The starting design is a helical minibinder of 76 residues that lays its fourth helix across a mostly loop-built surface of its target, a DUF371 domain-containing protein. Every structure and outcome here comes from structure prediction, and no binding was measured.

Target sequence: MSDPTTTSDGGERKDDIDERERTLEEIIHARGHENVSAEHASTFEVSTDDFLTPAGDCILAIEADRAPADFDPEFVAACQQRDATITVTLEADGHRDSVRGRGDPELEFSSERSAVGRTSEYVDERTIALESEHAAEGFDRDLVDSLAAGADVTVTITVSVDD

Starting binder sequence: QKEELKNLSPEDKKIRKRIIELWEEYKKAKKKGDIKKIEEIIKELDKLEKKVENDELKKYIFQLKEQAEDTIKSLR

Predicted structure:
């Protein structure tokens, strides 16, 4: 007999109910640059700028075609829920890596210039995810090498919320 | 960045040298969590930005300022 306090079956707590949480996504197309190093320990960034200097060690991609201010209001509202899970996925040259962070009611999604994930809880107009499991330095080095070679990159931001 | 920074005016060469020094000072201040020093660095970068003529150096100053400001915001 199953443990009555667990959700080991699916019969009574149906995975469909747990999977009814909303999942929304936004996609940014961007590219790498020879100065991508991905060495920053507390942030990662995708920017609409058309340049990257060596000082920008959190920036993974430039010439992004969209910024947080361009995101769909329904996506933004989902990210602003306290228990939202936000996953940022980069794919370039067949290399793919993801990092998870959380949403927060204080997220603004108002920047027209760049999107920033943070391992901290600091929020500004660029911040799209908090308490990210890692920052720029945590991304797969094969992916980073492709970005440093200037590859086209697809950035997918996915939000999951329990409703 | 190497080849794009040739042919700098004498003043812009001085500015480039100062930017590199400020970047090194910023990295040390970041390690120490010295927010006041980082703010002083941003202030000096503001002054250099008004004097510099070379477009590539303007970009470097701009991006270093943004990184420095982000560090203050992230480390608090």
């Amino acid at each position: 007999m199953s443990d009555p306090t667990t959700t080991s079956d699916g019969g009574e707590r149906k995975d469909d109910i747990d999977e009814r949480e909303r999942t929304l996504e936004e996609i940014i197309h961007a590219r790498g640059h020879e100065n991508v190093s991905a060495e920053h320990a507390s942030t990662f960034e995708v920017s609409t700028d058309d340049f990257l200097t060596p000082a920008g060690d959190c920036i993974l991609a430039i010439e992004a075609d969209r910024a947080p201010a361009d995101f769909d209001p329904e996506f933004v509202a989902a990210c602003q829920q306290r228990d939202a899970t936000i996953t940022v996925t980069l794919e370039a040259d067949g290399h793919r890596d993801s990092v998870r962070g959380r949403g927060d009611p204080e997220l603004e999604f108002s920047s027209e210039r760049s999107a920033v994930g943070r391992t901290s809880e600091y929020v500004d107009e660029r911040t799209i995810a908090l308490e990210s499991e890692h920052a720029a330095e945590g991304f797969d080095r094969d992916l980073v090498d492709s970005l440093a070679a200037g590859a086209d990159v697809t950035v997918t931001i996915t939000v999951s919320v329990d409703d | 960045q190497k080849e794009e920074l040739k042919n700098l005016s004498p003043e812009d060469k001085k500015i480039r040298k100062r930017i590199i020094e400020l970047w090194e000072e910023y990295k040390k201040a970041k390690k120490k969590g010295d927010i006041k020093k980082i703010e002083e660095i941003i202030k000096e970068l503001d002054k250099l930005e008004k004097k510099v003529e070379n477009d590539e150096l303007k970009k470097y100053i701009f991006q270093l300022k943004e990184q420095a400001e982000d560090t203050i915001k992230s480390l608090r």

Along that helix, binder Lys59, Tyr60, Gln63, Leu64 and Gln67 meet the target loop running from Phe51 to Gly56, joined by Trp23 from the binder's second helix. Binder Phe62 and Glu66 face target Arg113, binder Asp70 pairs with target Arg118 and Arg126, and binder Lys73 rests on target Tyr122. Each step makes one change to the parent sequence, meaning the best binder so far.

Q: Suppose the binder takes on S74E. Would that be an upgrade for predicted binding?

A: Yes, a large upgrade, and the change is carried forward. Binder Ser74, near the end of the fourth helix, only grazes target Ser42 and Ser120. Glutamate forms a hydrogen bond to target Ser120 and a salt bridge with target Arg118, which gives up its pairing with binder Asp70. The longer reach and negative charge probably anchor this end of the helix.

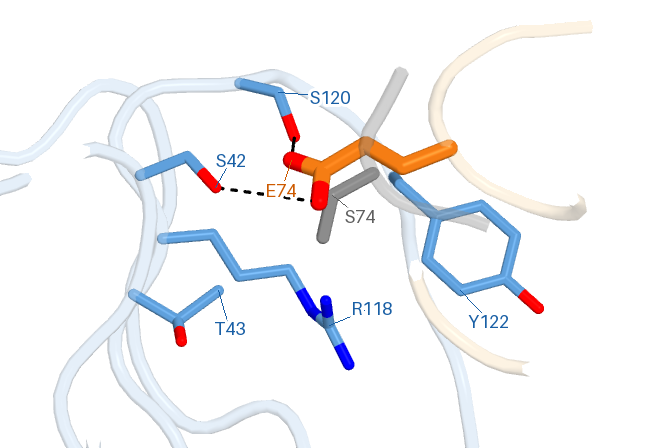
Close-up of S74E, with the old side chain gray, the new one orange, and target Ser42, Thr43, Arg118, Ser120 and Tyr122 blue. These views use one predicted model apiece and draw its polar contacts as dashes; the discussion ignores those that don't recur across predictions.

Q: Which word fits the Q1N variant's predicted binding: stronger or weaker?

A: Neither; it is about equal, so Gln1 stays. The binder's first residue lies in a loop and makes no lasting contact with the target as either glutamine or the shorter asparagine.

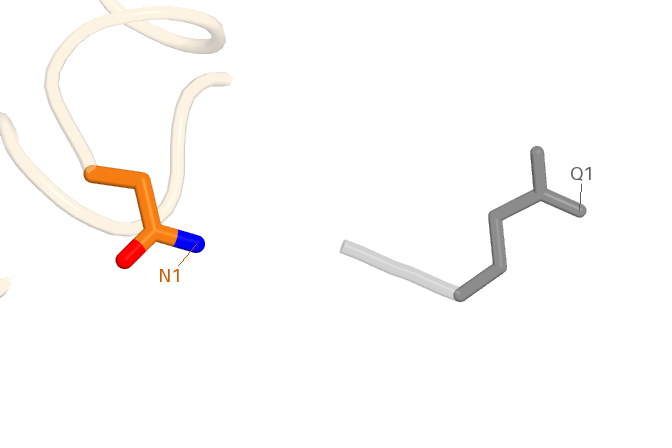
Close-up of Q1N, with the old binder laid onto the new pose and no target residue near enough to draw.

Q: Where does the K59L variant land in the predictions, relative to the parent sequence?

A: On par, and Lys59 is kept. Lysine and leucine both lean against target Phe51 from the fourth helix. The hydrocarbon stem of lysine may already supply what this aromatic ring needs.

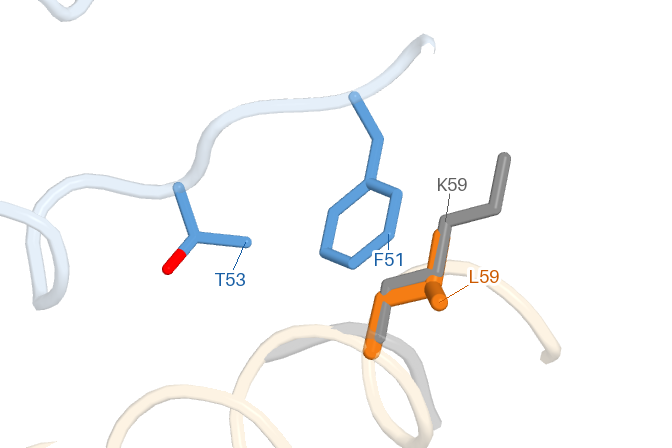
Close-up of K59L with target Phe51 and Thr53.

Q: Suppose K59F goes in at the same position. Is that an upgrade for modelled binding?

A: No, more of a wash, and lysine again stays. Phenylalanine also sits against target Phe51, while binder Gln63 shifts its packing from target Gly56 toward Leu52 and Thr53. An aromatic partner for target Phe51 seems to offer no more than an aliphatic one.

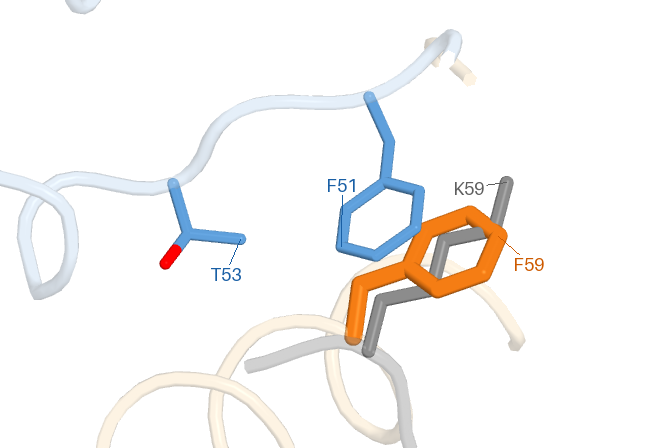
Close-up of K59F with target Phe51 and Thr53.

Q: Is the D70Q variant's computed binding stronger or weaker?

A: Weaker, so the parent sequence keeps Asp70. This fourth-helix aspartate forms a salt bridge with target Arg126. Glutamine still reaches that arginine through a hydrogen bond, but it is neutral, which suggests that the negative charge matters here.

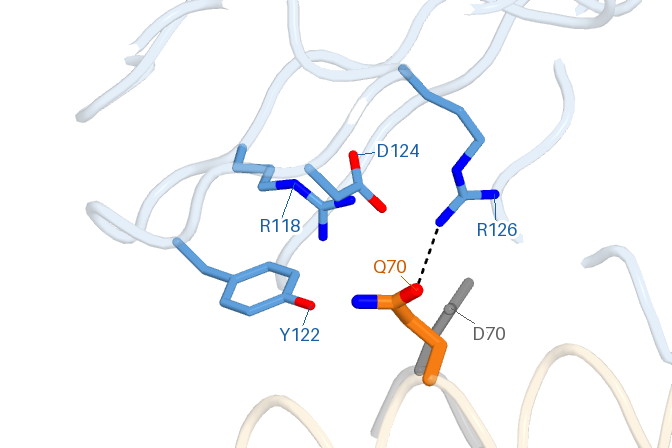
Close-up of D70Q with target Arg118, Tyr122, Asp124 and Arg126.

Q: Where do the predictions place E74H relative to the parent sequence?

A: Far below it, and Glu74 remains. Histidine rests on target Ser42 but loses glutamate's salt bridge to target Arg118 and hydrogen bond to target Ser120. Binder Asp70 picks up that arginine again, evidently without making up the loss. As with serine, the likely shortcoming is the lack of an acidic group that reaches the arginine from position 74.

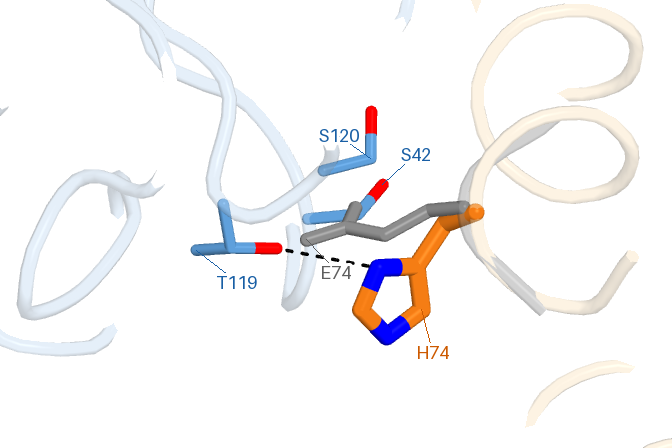
Close-up of E74H, with the old binder laid onto the new pose, showing target Ser42, Thr119 and Ser120.

Q: Suppose Q63M is swapped in. Would predicted binding get an upgrade?

A: No, a large downgrade, so Gln63 stays. From the fourth helix, this glutamine hydrogen bonds to both the backbone and the side chain of target Thr53. Methionine gives up those bonds and spreads across target Phe51, Leu52, Thr53, Ala55, Gly56 and Ile59. Among other shifts, binder Tyr60 loses touch with target Ala55. Broad nonpolar contact appears to be a poor substitute for an amide that satisfies the loop's polar groups.

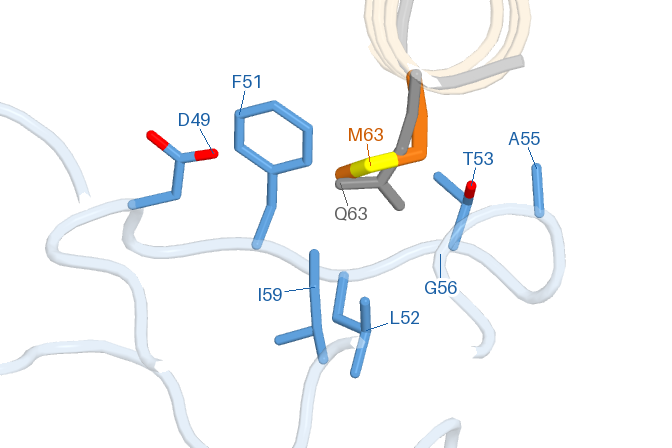
Close-up of Q63M with target Asp49, Phe51, Leu52, Thr53, Ala55, Gly56 and Ile59.

Q: Pick the word for the Q67N variant's expected binding: stronger or weaker?

A: Stronger, and Asn67 joins the parent sequence. Binder Gln67, in the fourth helix, only brushes target His40, Glu45 and the stretch from Ala55 to Cys58. Asparagine, shorter by one methylene group, hydrogen bonds to target Asp57 and the backbone of target Ala55. Binder Gln63 also moves its packing from target Gly56 to Leu52 and Thr53. The more compact side chain seems to fit this loop better.

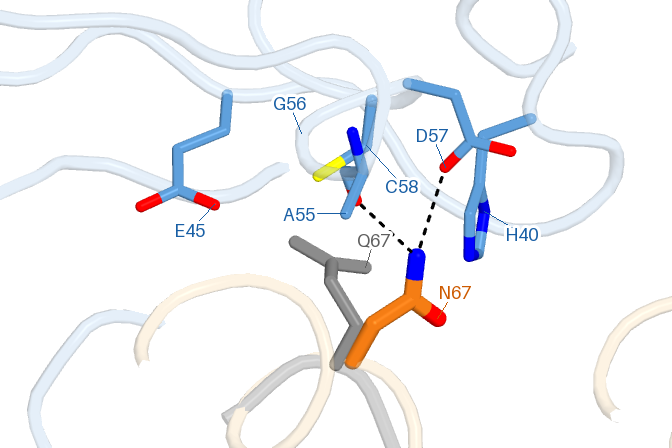
Close-up of Q67N with target His40, Glu45, Ala55, Gly56, Asp57 and Cys58.

Q: Where does W23L fall against the parent sequence in predicted binding?

A: Below it, so Trp23 is retained. From the second helix, the tryptophan covers target Pro54, Ala55 and Asp57, whereas leucine reaches only the alanine. Binder Gln63 also loses its contact with that alanine. Binder Lys30 gains a salt bridge with target Asp57, but this apparently cannot replace the cover of a broad, flat ring.

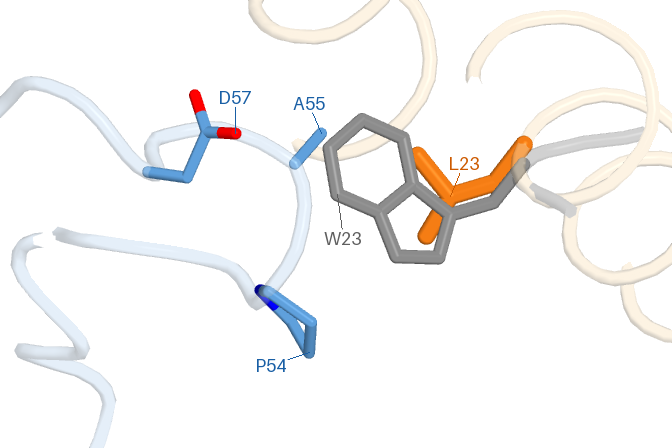
Close-up of W23L with target Pro54, Ala55 and Asp57.

Q: Suppose the binder carries K30R. Is that an upgrade for computed binding?

A: Yes, an upgrade, and Arg30 is carried forward. Binder Lys30, in the second helix, hydrogen bonds to target His40. Arginine keeps that bond, lies against the histidine and adds a salt bridge with target Asp57. Its wide, flat guanidinium group probably lets it serve both partners at once. Elsewhere, binder Asn67 gains a hydrogen bond to target His40, and binder Asp70 pairs again with target Arg118.

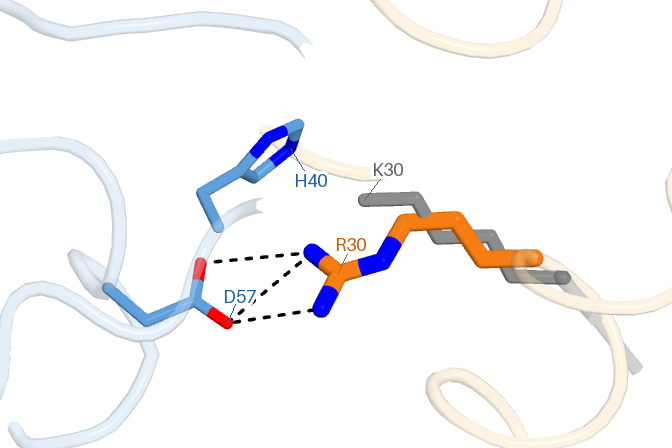
Close-up of K30R with target His40 and Asp57.

Q: Stronger or weaker: which describes the E66D variant's predicted binding?

A: Neither; it is about equal, and Glu66 stays. This fourth-helix glutamate forms a salt bridge with target Arg113. Aspartate keeps it and also pairs with target Arg126. Either acid suits this basic patch, though the contacts do not explain why the added bridge brings no gain.

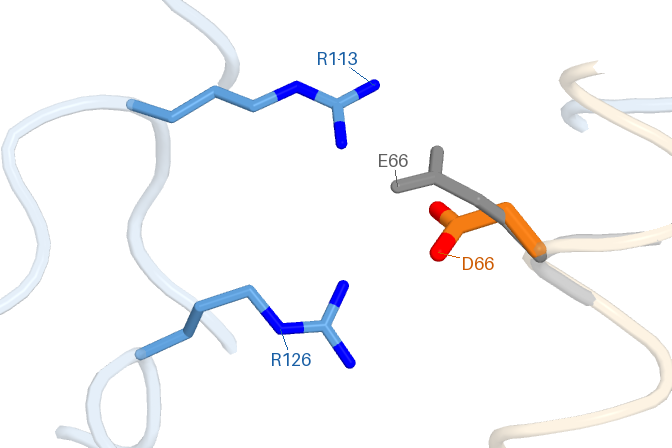
Close-up of E66D with target Arg113 and Arg126.

Q: Where is the K2I variant predicted to land relative to the parent sequence?

A: On par, leaving Lys2 in place. Neither lysine nor isoleucine holds a contact with the target from this spot in the first helix, which is probably why removing the charge matters so little.

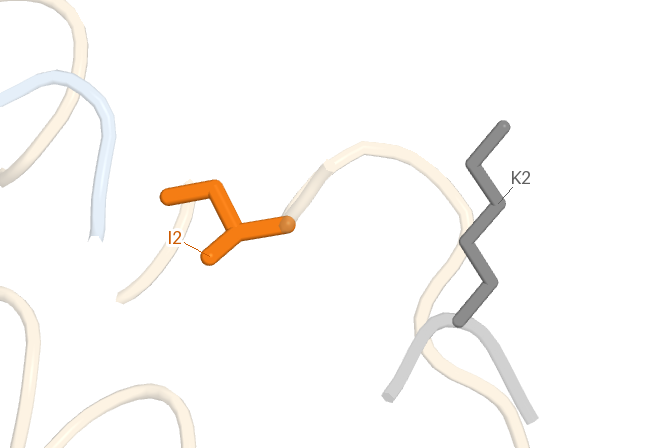
Close-up of K2I, with the old binder laid onto the new pose and no target residue near enough to draw.

Q: Suppose L64V is introduced. Would that upgrade the modelled binding?

A: No, it is more of a wash, and Leu64 is kept. Both side chains touch target Ala55 from the fourth helix, so the smaller valine seems sufficient to meet that methyl group.

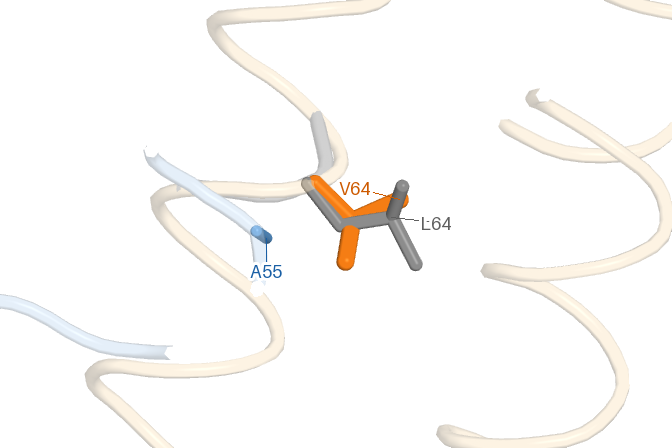
Close-up of L64V with target Ala55.

Q: Which word suits the N67H variant's computed binding: stronger or weaker?

A: Neither; it is about equal, so Asn67 stays. Histidine drops the hydrogen bonds to target His40, Asp57 and the Ala55 backbone, and settles against target Ile59. Binder Gln63 gains a hydrogen bond to the backbone of target Gly56, while some other contacts lapse, including the bridge from binder Asp70 to target Arg118. The gains may offset the losses, and asparagine's particular bonds appear to be replaceable.

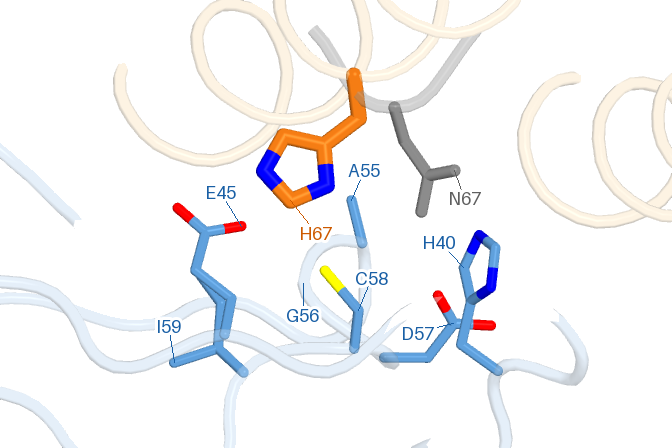
Close-up of N67H with target His40, Glu45, Ala55, Gly56, Asp57, Cys58 and Ile59.

Q: Where does N67D stand beside the parent sequence in the predictions?

A: On par, and asparagine again remains. Aspartate keeps the hydrogen bond to target His40 but loses the others, and it puts a negative charge near target Asp57. Binder Leu64 also slips off target Ala55. The contacts do not explain why this is tolerated. Asparagine, histidine and aspartate all carry their polar group closer to the backbone than glutamine does, which may be what this position favors.

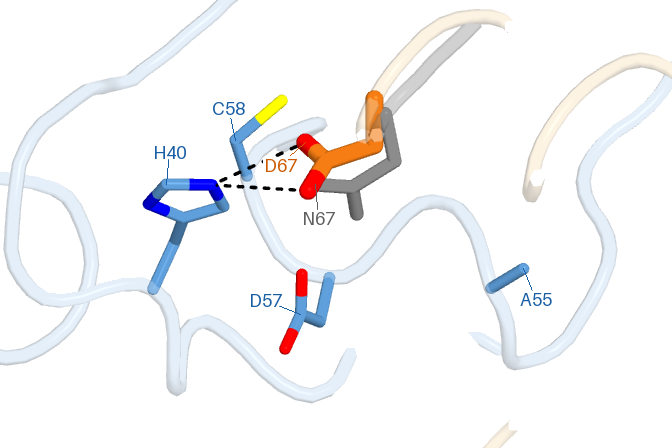
Close-up of N67D with target His40, Ala55, Asp57 and Cys58.

Q: Suppose K73M is swapped in. Would that be an upgrade for predicted binding?

A: No, more of a wash, so Lys73 stays. Near the end of the fourth helix, lysine and methionine both lie against target Tyr122. The contact seems to rely on a long, flexible side chain, with or without a charge.

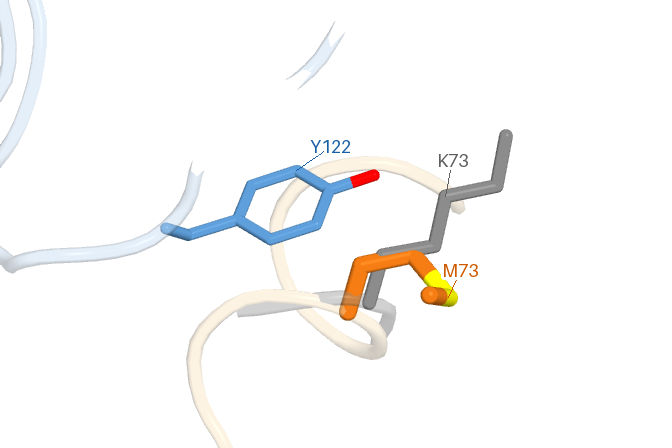
Close-up of K73M with target Tyr122.

The best design overall carries S74E, Q67N and K30R. It ranks far above the starting design in the predictions, and its interface is modelled with confidence.

Final binder sequence: QKEELKNLSPEDKKIRKRIIELWEEYKKARKKGDIKKIEEIIKELDKLEKKVENDELKKYIFQLKENAEDTIKELR

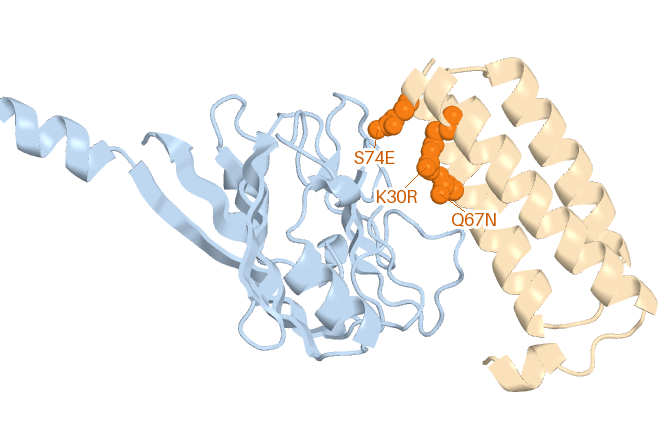
The whole final complex, with the target pale blue, the binder pale orange, and the side chains changed by K30R, Q67N and S74E as orange spheres.

Against this target, the predictions favor a row of acidic side chains on the binder's fourth helix facing the target's arginines. Binder Glu74 engages target Arg118 and Ser120, binder Asp70 pairs with target Arg118 and Arg126, and either acid at binder position 66 serves target Arg113.

Along the target loop from Phe51 to Asp57, they favor binder Gln63 for its hydrogen bonds to target Thr53, and a compact polar residue at binder position 67, where histidine and aspartate do about as well as asparagine. From the second helix, they favor the broad ring of binder Trp23 over target Pro54 and Ala55, and binder Arg30 spanning target His40 and Asp57. Binder Tyr60 and Phe62 add aromatic packing, though no step tests them.

Binder positions 59, 64 and 73 accept the nonpolar replacements tried with little effect, and the changes at positions 1 and 2 make little difference. The changes to avoid, by these predictions, are removing the acid at binder position 70 or 74, trading the amide at 63 for a nonpolar chain, and shrinking the tryptophan at 23.